Student: Which surface does this nanobody cover on its target, a putative acetyltransferase from Cyanophyceae?
The target sequence is MTKPQWATLSTEFIAQARQHLHYQAFVAEVAGTIVGSAGGQRFDGLYPWIFSYSDRQYGYIWGIYVEPDYRHRGIATRLTQLTVEHLRGIGCTRVVLNAAPKARPLYQRLGFIDSNLMQLDLNETKLP
The starting nanobody is EVQLVESGGGLVQAGGSLRLSCVASGIISDDHTMAWYRQPPGNERDWVATILGDVLFYADSVKGRFTVSRDNAKNTLYLQMNSLEPEDTATYYCWDYQREIWGQGTLVTVSS

Computed backbone of the complex, before any changes:
């Protein structure tokens, strides 16, 4: 059995993210048992140059997970809100995440919208 | 107008424990979302822990060392802080999500 997604981060990665990217992890607990988690940090990879627009300070949310028996109690919503509050507090103006299809309604209710990002798999694609 | 008053801060050696209290002048209940934040010297205010009913939320850096709890009969929120480290040095604030009010803060200093 694998640990929650935030637990897959190495101690070294977490320390670097906390120092340079303001990484923060959040856990939800019921009666002493961890039942959910989330993480967030600044996201510098989308725009590697000094940003020409102040409205493009991105944060990224990772690893939002809630144990199946504890879903539909607002825990995922609260974890997301806590992560967004953290990212807003460190100066982010936008937040991005990769949503599982079944989780999209939760994020839409919080005001997330689809973006225009497209991807190309370089291992399988030969440009014409 | 409801006010929040924190207490229990002080100077403690690394490895020590403190219990912070936040007394509300109005009613708090299980439906009421309350939180602890902290502001290290010269830094931004960071979230520490939140309580909503029987669900407890923790920042990863304090999970396992800090415990948030409440006593609704006393309108009091607690933060039990164990295994304190110098990095825990901060002014600790109580936050009421519904009323959107902060307490005045209580200073915790952890010496090595």
């Amino acid at each position: 059995m694998t640990k929650p997604q935030w637990a897959t981060l190495s101690t070294e990665f977490i320390a670097q993210a906390r120092q340079h990217l303001h990484y923060q992890a959040f856990v939800a607990e019921v009666a002493g048992t961890i039942v959910g988690s989330a993480g967030g940090q600044r996201f510098d990879g989308l725009y590697p140059w000094i940003f020409s627009y102040s409205d493009r300070q991105y944060g990224y949310i990772w690893g939002i997970y809630v144990e199946p028996d504890y879903r539909h109690r607002g825990i995922a919503t609260r974890l997301t809100q806590l992560t967004v509050e953290h990212l807003r507090g460190i100066g982010c103006t936008r937040v991005v995440l990769n949503a599982a299809p079944k989780a999209r309604p939760l994020y839409q209710r919080l005001g997330f919208i689809d973006s225009n990002l497209m991807q190309l798999d370089l291992n399988e694609t030969k440009l014409p | 107008e409801v006010q929040l008053v924190e207490s229990g801060g002080g100077l403690v050696q690394a490895g020590g424990s403190l219990r912070l209290s936040c007394v509300a002048s109005g009613i708090i209940s299980d439906d009421h979302t309350m939180a602890w934040y902290r502001q290290p010297p010269g830094n931004e205010r960071d979230w520490v822990a939140t309580i909503l009913g029987d669900v407890l939320f923790y920042a990863d850096s304090v999970k396992g060392r800090f415990t948030v709890s409440r006593d609704n009969a006393k309108n009091t929120l607690y933060l039990q802080m164990n295994s304190l480290e110098p990095e825990d040095t901060a002014t600790y604030y109580c936050w009421d999500y519904q009323r959107e009010i902060w307490g005045q803060g209580t200073l915790v200093t952890v010496s090595s």

Tutor: In the model, its CDR2 loop and nearby framework lie along a target strand, Gln24 to Val30, and against the helix carrying Ile75, Arg78, Leu79 and Leu82. Numbering is sequential along each chain, not an antibody scheme. Every structure, gain, loss and neutral result here is estimated by computer, not measured.

Student: The first step changes the nanobody's phenylalanine 57 to serine, in CDR2. What happens?

Tutor: That is predicted to be severely damaging. Phe57 rests against the target's Ala28, Ile75, Arg78, Leu79 and Leu82, a largely hydrophobic patch between strand and helix. With serine, no reliable binding arrangement emerges, probably because a small polar group cannot fill that space.

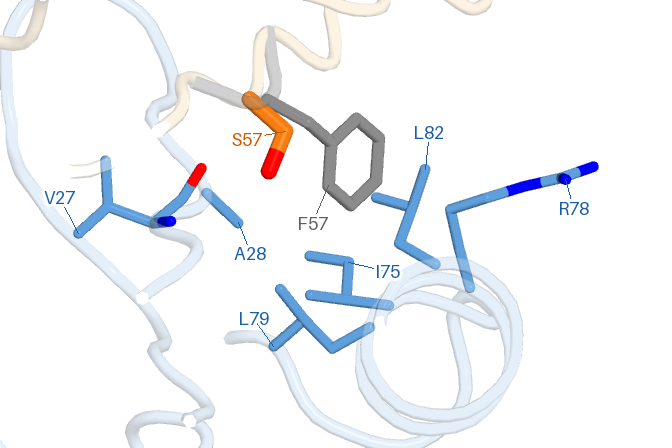
Phenylalanine 57 to serine, overlaid on the earlier pose near Ala28, Leu79 and Leu82, with the old side chain gray, the new one orange and target residues blue. In every panel, a dashed line is a polar contact in that particular model; only those that persist from model to model count as bonds in the text.

Student: What about its neighbor, leucine 56 to histidine?

Tutor: The mutation is predicted to be tolerated, with no real change. Both residues hydrogen-bond to the target's Glu29 backbone to backbone, which may explain why the side chain can vary. The binder's Lys63 adds packing against Glu29, but the starting design stays ahead by default.

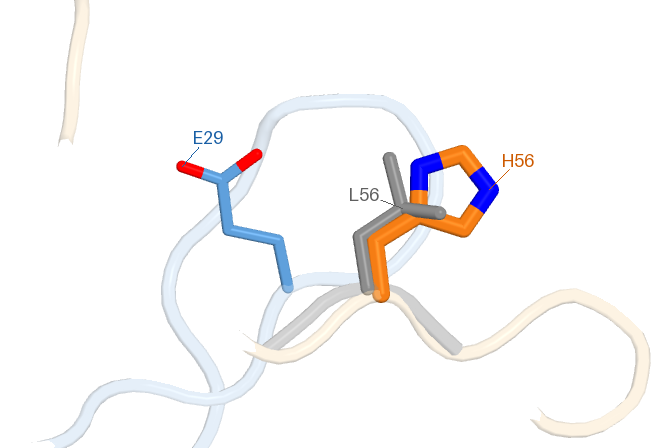
Leucine 56 to histidine, beside the target's Glu29.

Student: And tyrosine 58 to methionine, also in CDR2?

Tutor: This is predicted to be advantageous, and becomes the best design so far. Tyr58 has a backbone hydrogen bond to the target's Val27 and lies against Val27 and Glu29, whereas Met58 keeps no consistent contact. The binder's Asp60 and Lys63 also lose some packing along the strand. Meanwhile, its Thr33 now touches and hydrogen-bonds to the target's Arg78, and its Leu52 meets Gly74. The benefit may come from a shift toward the helix.

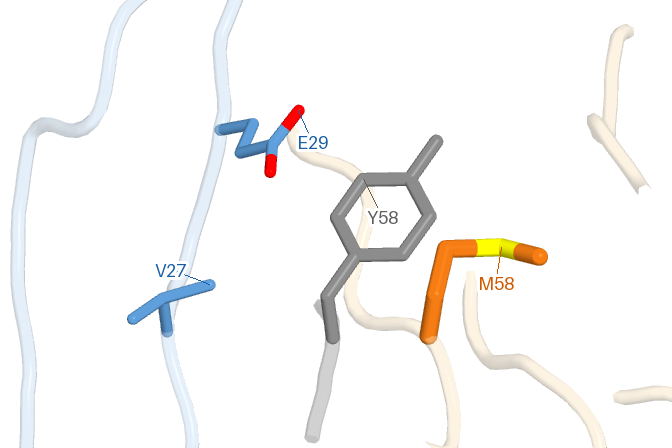
Tyrosine 58 to methionine, with the target's Val27 and Glu29.

Student: With Met58 in place, how does valine 55 to leucine fare?

Tutor: Predictions make it highly damaging. In CDR2, Val55 nestles against the target's Ala28, Val30 and Ile75; with leucine, the complex cannot be placed with confidence. Both are hydrophobic, so the likely problem is fitting a longer side chain into a snug site.

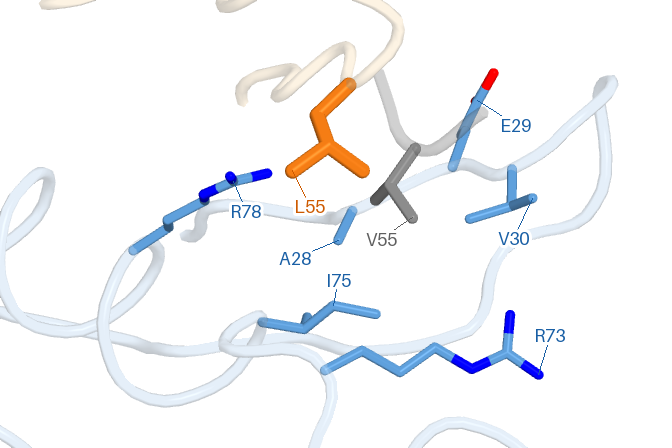
Valine 55 to leucine, near the target's Ala28, Val30 and Ile75.

Student: Next is threonine 50 to tyrosine, at the start of CDR2.

Tutor: That step is predicted to be advantageous and is carried forward. Thr50 has no lasting contact, while Tyr50 just grazes the target's Arg78 and Leu82. The binder's Met58 now makes the backbone bond to Val27 and packs against Val27 and Glu29, while the recent Thr33 and Leu52 contacts with Arg78 and Gly74 disappear. The ring touches so little that its effect may be indirect.

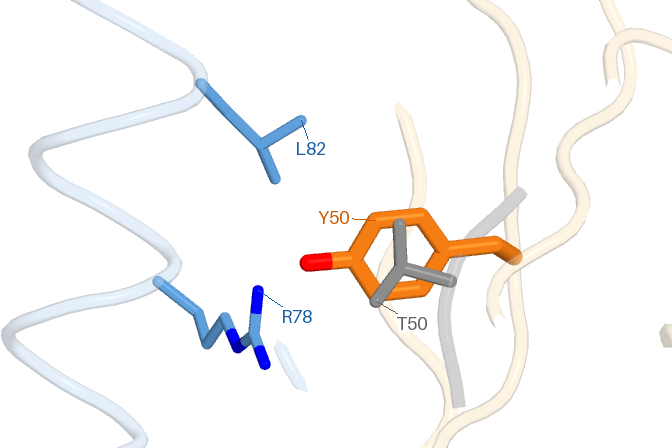
Threonine 50 to tyrosine, facing the target's Arg78 and Leu82.

Student: What does leucine 52 to proline do in the same loop?

Tutor: It is predicted to be neutral. Leu52 now leans on the target's Arg78, and proline does likewise, so either seems able to supply that nonpolar contact. The binder's Tyr50 gains a hydrogen bond to Arg78 without any overall benefit, and Leu52 stays.

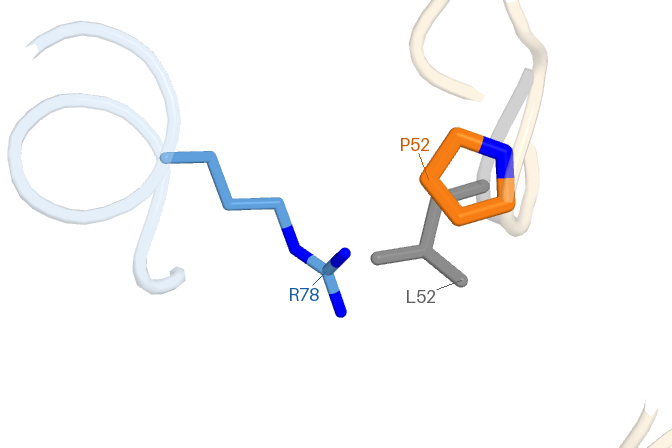
Leucine 52 to proline, beside the target's Arg78.

Student: How about tyrosine 50 to tryptophan together with valine 55 to serine?

Tutor: The pair is predicted to be very damaging, leaving no convincing complex. Serine would give up Val55's hydrophobic fit against the target's Val30 and Ile75. Tryptophan might crowd Arg78 and Leu82, which Tyr50 only brushes. Either or both could be responsible.

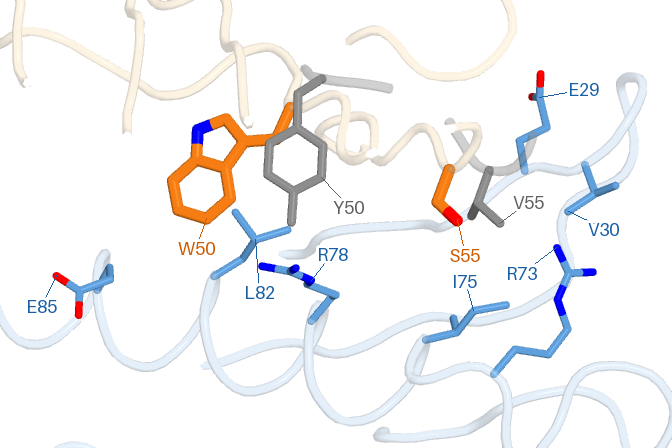
Tyrosine 50 to tryptophan and valine 55 to serine, overlaid on the earlier pose near Val30, Ile75, Arg78 and Leu82.

Student: And aspartate 54 to glutamate, in CDR2?

Tutor: Severe damage is predicted. Asp54 forms a salt bridge with Arg73 in a target loop. Glu54 keeps that bridge and adds contact with Val30, so the contacts do not explain the loss. Perhaps the extra length sits awkwardly in the binder's loop.

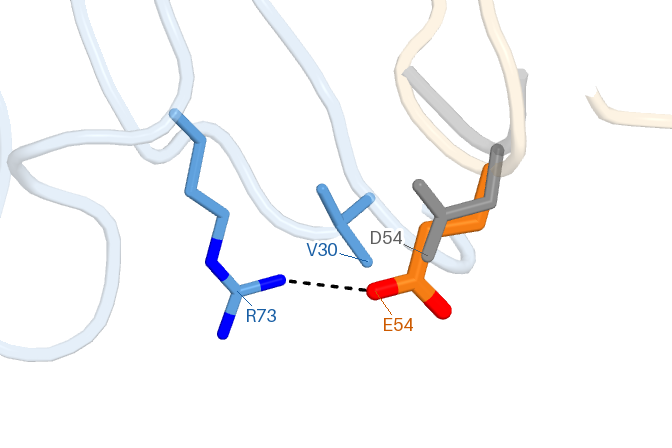
Aspartate 54 to glutamate, with the target's Val30 and Arg73.

Student: Back at position 57, what of phenylalanine 57 to aspartate?

Tutor: It too is predicted to be heavily damaging, with no dependable placement of the binder. Although the target's Arg78 is nearby, aspartate removes the ring's packing and would bring a charge against Ala28, Leu79 and Leu82, which is probably costly.

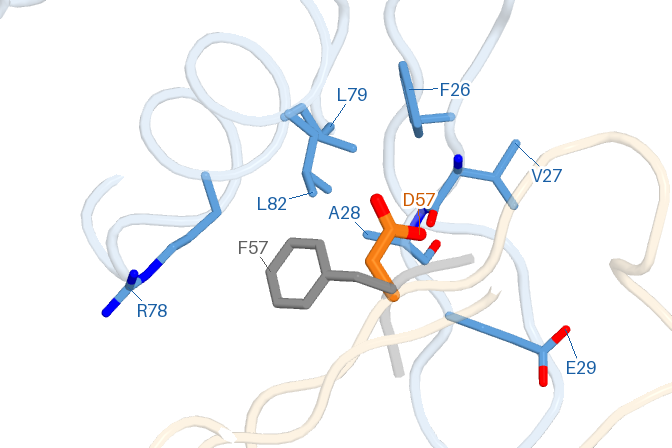
Phenylalanine 57 to aspartate, overlaid on the earlier pose near Ala28, Arg78, Leu79 and Leu82.

Student: The next step combines leucine 56 to arginine with phenylalanine 57 to valine.

Tutor: Together they are predicted to be strongly damaging. With the arrangement now uncertain, neither Leu56's backbone bond to the target's Glu29 nor Phe57's packing has a clear counterpart. Valine may be too small for the hydrophobic patch, but arginine's share cannot be separated out.

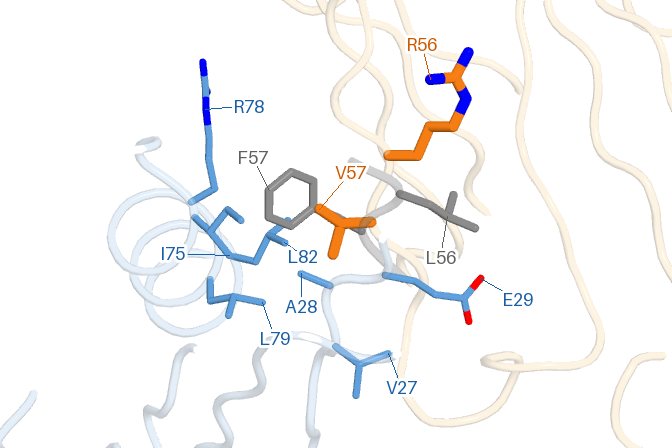
Leucine 56 to arginine and phenylalanine 57 to valine, overlaid on the earlier pose near Ala28, Glu29 and Leu79.

Student: What about aspartate 54 to leucine with leucine 56 to histidine?

Tutor: This combination is predicted to be badly damaging and yields no trustworthy complex. The earlier bonds to the target's Arg73 and Glu29 can no longer be assigned. Histidine was tolerated alone in the starting design, so suspicion falls on Leu54, which is bulkier than aspartate and cannot pair with arginine's charge.

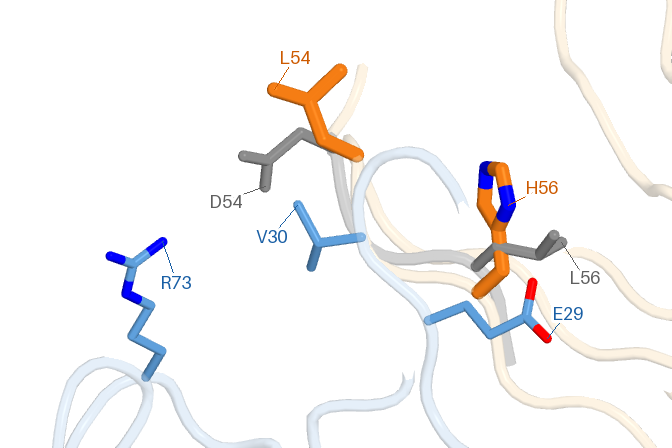
Aspartate 54 to leucine and leucine 56 to histidine, near the target's Glu29, Val30 and Arg73.

Student: And tyrosine 50 to glycine with aspartate 54 to glycine?

Tutor: These are predicted to be tolerated, and the best design so far is unchanged. Gly50 loses the light touch on the target's Arg78 and Leu82. Gly54 gives up the Arg73 salt bridge and only skims Glu29 and Val30. The bridge is thus dispensable in this pairing, suggesting that size or backbone shape matters more than charge at 54.

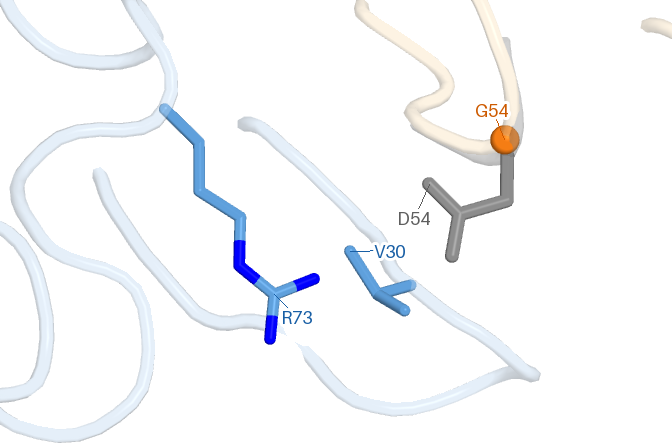
Aspartate 54 to glycine, with the target's Val30 and Arg73.

Student: What follows from leucine 52 to glutamate plus phenylalanine 57 to tyrosine?

Tutor: The step is predicted to be advantageous, and both mutations are kept. Glu52 replaces simple packing on the target's positively charged Arg78 with a salt bridge. Tyr57 retains the ring's contacts with Ala28, Arg78, Leu79 and Leu82, though not Ile75. In the binder's framework, Tyr37 now packs on and hydrogen-bonds to the target's Glu85, and Asp46 bonds to His86, while Met58 loses its strand packing. A better grip on the helix is plausible, but neither mutation can be credited alone.

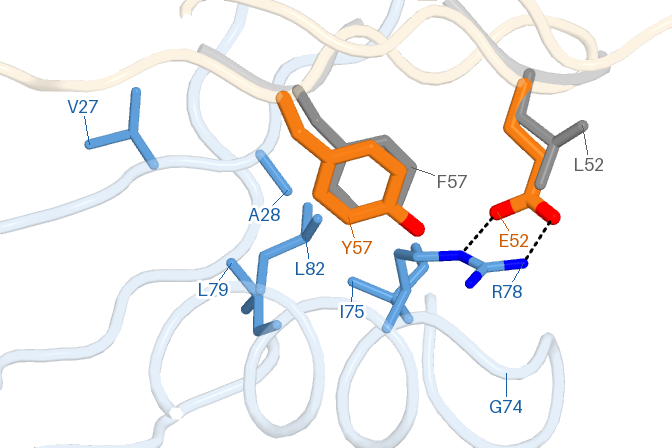
Leucine 52 to glutamate and phenylalanine 57 to tyrosine, near the target's Ala28, Arg78, Leu79 and Leu82.

Student: From there, how do leucine 56 to asparagine and methionine 58 to valine fare?

Tutor: They are predicted to be deeply damaging. Both positions keep their backbone bonds, to the target's Glu29 and Val27 respectively, so the contacts offer no explanation. Evidently, preserving that pairing does not make every side chain acceptable.

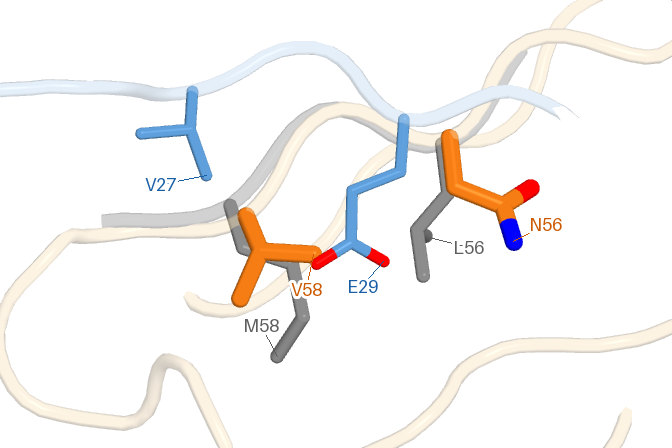
Leucine 56 to asparagine and methionine 58 to valine, along the target's Val27 and Glu29.

Student: And tyrosine 50 to phenylalanine?

Tutor: Here the prediction is neutral, so Tyr50 remains. Tyrosine now packs against the target's Leu82, and phenylalanine touches both Leu82 and Arg78. The hydroxyl appears to contribute little.

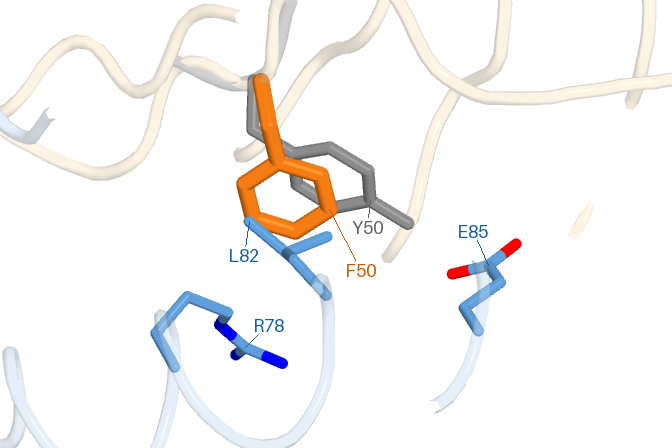
Tyrosine 50 to phenylalanine, facing the target's Arg78 and Leu82.

Student: What about tyrosine 50 to tryptophan with tyrosine 57 to leucine?

Tutor: That is predicted to be severely damaging, with no credible binding arrangement. Leucine lacks the flat ring that covers the target's Ala28, Arg78, Leu79 and Leu82, and tryptophan may be too large where Tyr50 meets Leu82. Trp50 appears in two poor variants, but never alone, so its role stays uncertain.

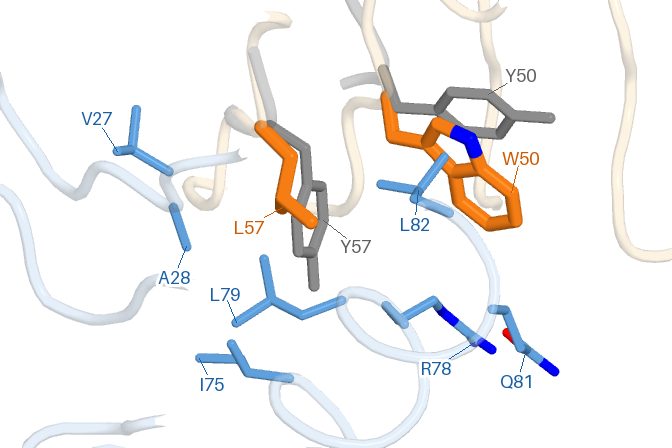
Tyrosine 50 to tryptophan and tyrosine 57 to leucine, overlaid on the earlier pose near Ala28, Arg78, Leu79 and Leu82.

Student: Which design comes out best overall?

Tutor: The one carrying Tyr50, Glu52, Tyr57 and Met58. It is predicted to be far better than the start, with a confidently modelled interface.
Its sequence is EVQLVESGGGLVQAGGSLRLSCVASGIISDDHTMAWYRQPPGNERDWVAYIEGDVLYMADSVKGRFTVSRDNAKNTLYLQMNSLEPEDTATYYCWDYQREIWGQGTLVTVSS

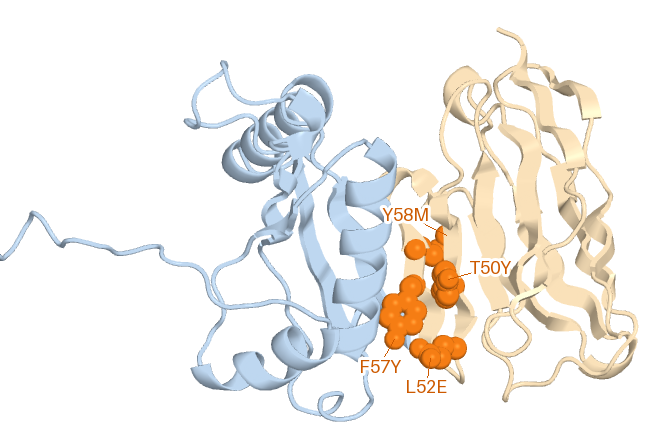
The final complex, with the target pale blue, the binder pale orange and the side chains that differ from the start as orange spheres.

Student: So what does this target want from a binder?

Tutor: The predictions favor an aromatic ring at binder position 57, over the patch between the target's strand and helix, and valine at 55, against Val30 and Ile75. Positions 56 and 58 pair through their backbones with the target's Glu29 and Val27, best served so far by leucine or histidine at 56 and methionine at 58. Tyrosine or phenylalanine suits 50, and aspartate suits 54, though glycine at both is tolerated. Glutamate at 52, facing the target's Arg78, is favored alongside Tyr57.

The binder's framework completes the modelled interface: Trp47 lies on the target's Phe26 and Leu82, Asp60 and Lys63 pair with Arg18 and Glu29, and Tyr37 and Asp46 bond to Glu85 and His86.

The predictions argue against serine or aspartate at 57 and against lengthening 54 or 55. More tentatively, since these appear only in pairs, they discourage aliphatic residues at 57, tryptophan at 50, serine at 55, and Asn56 combined with Val58.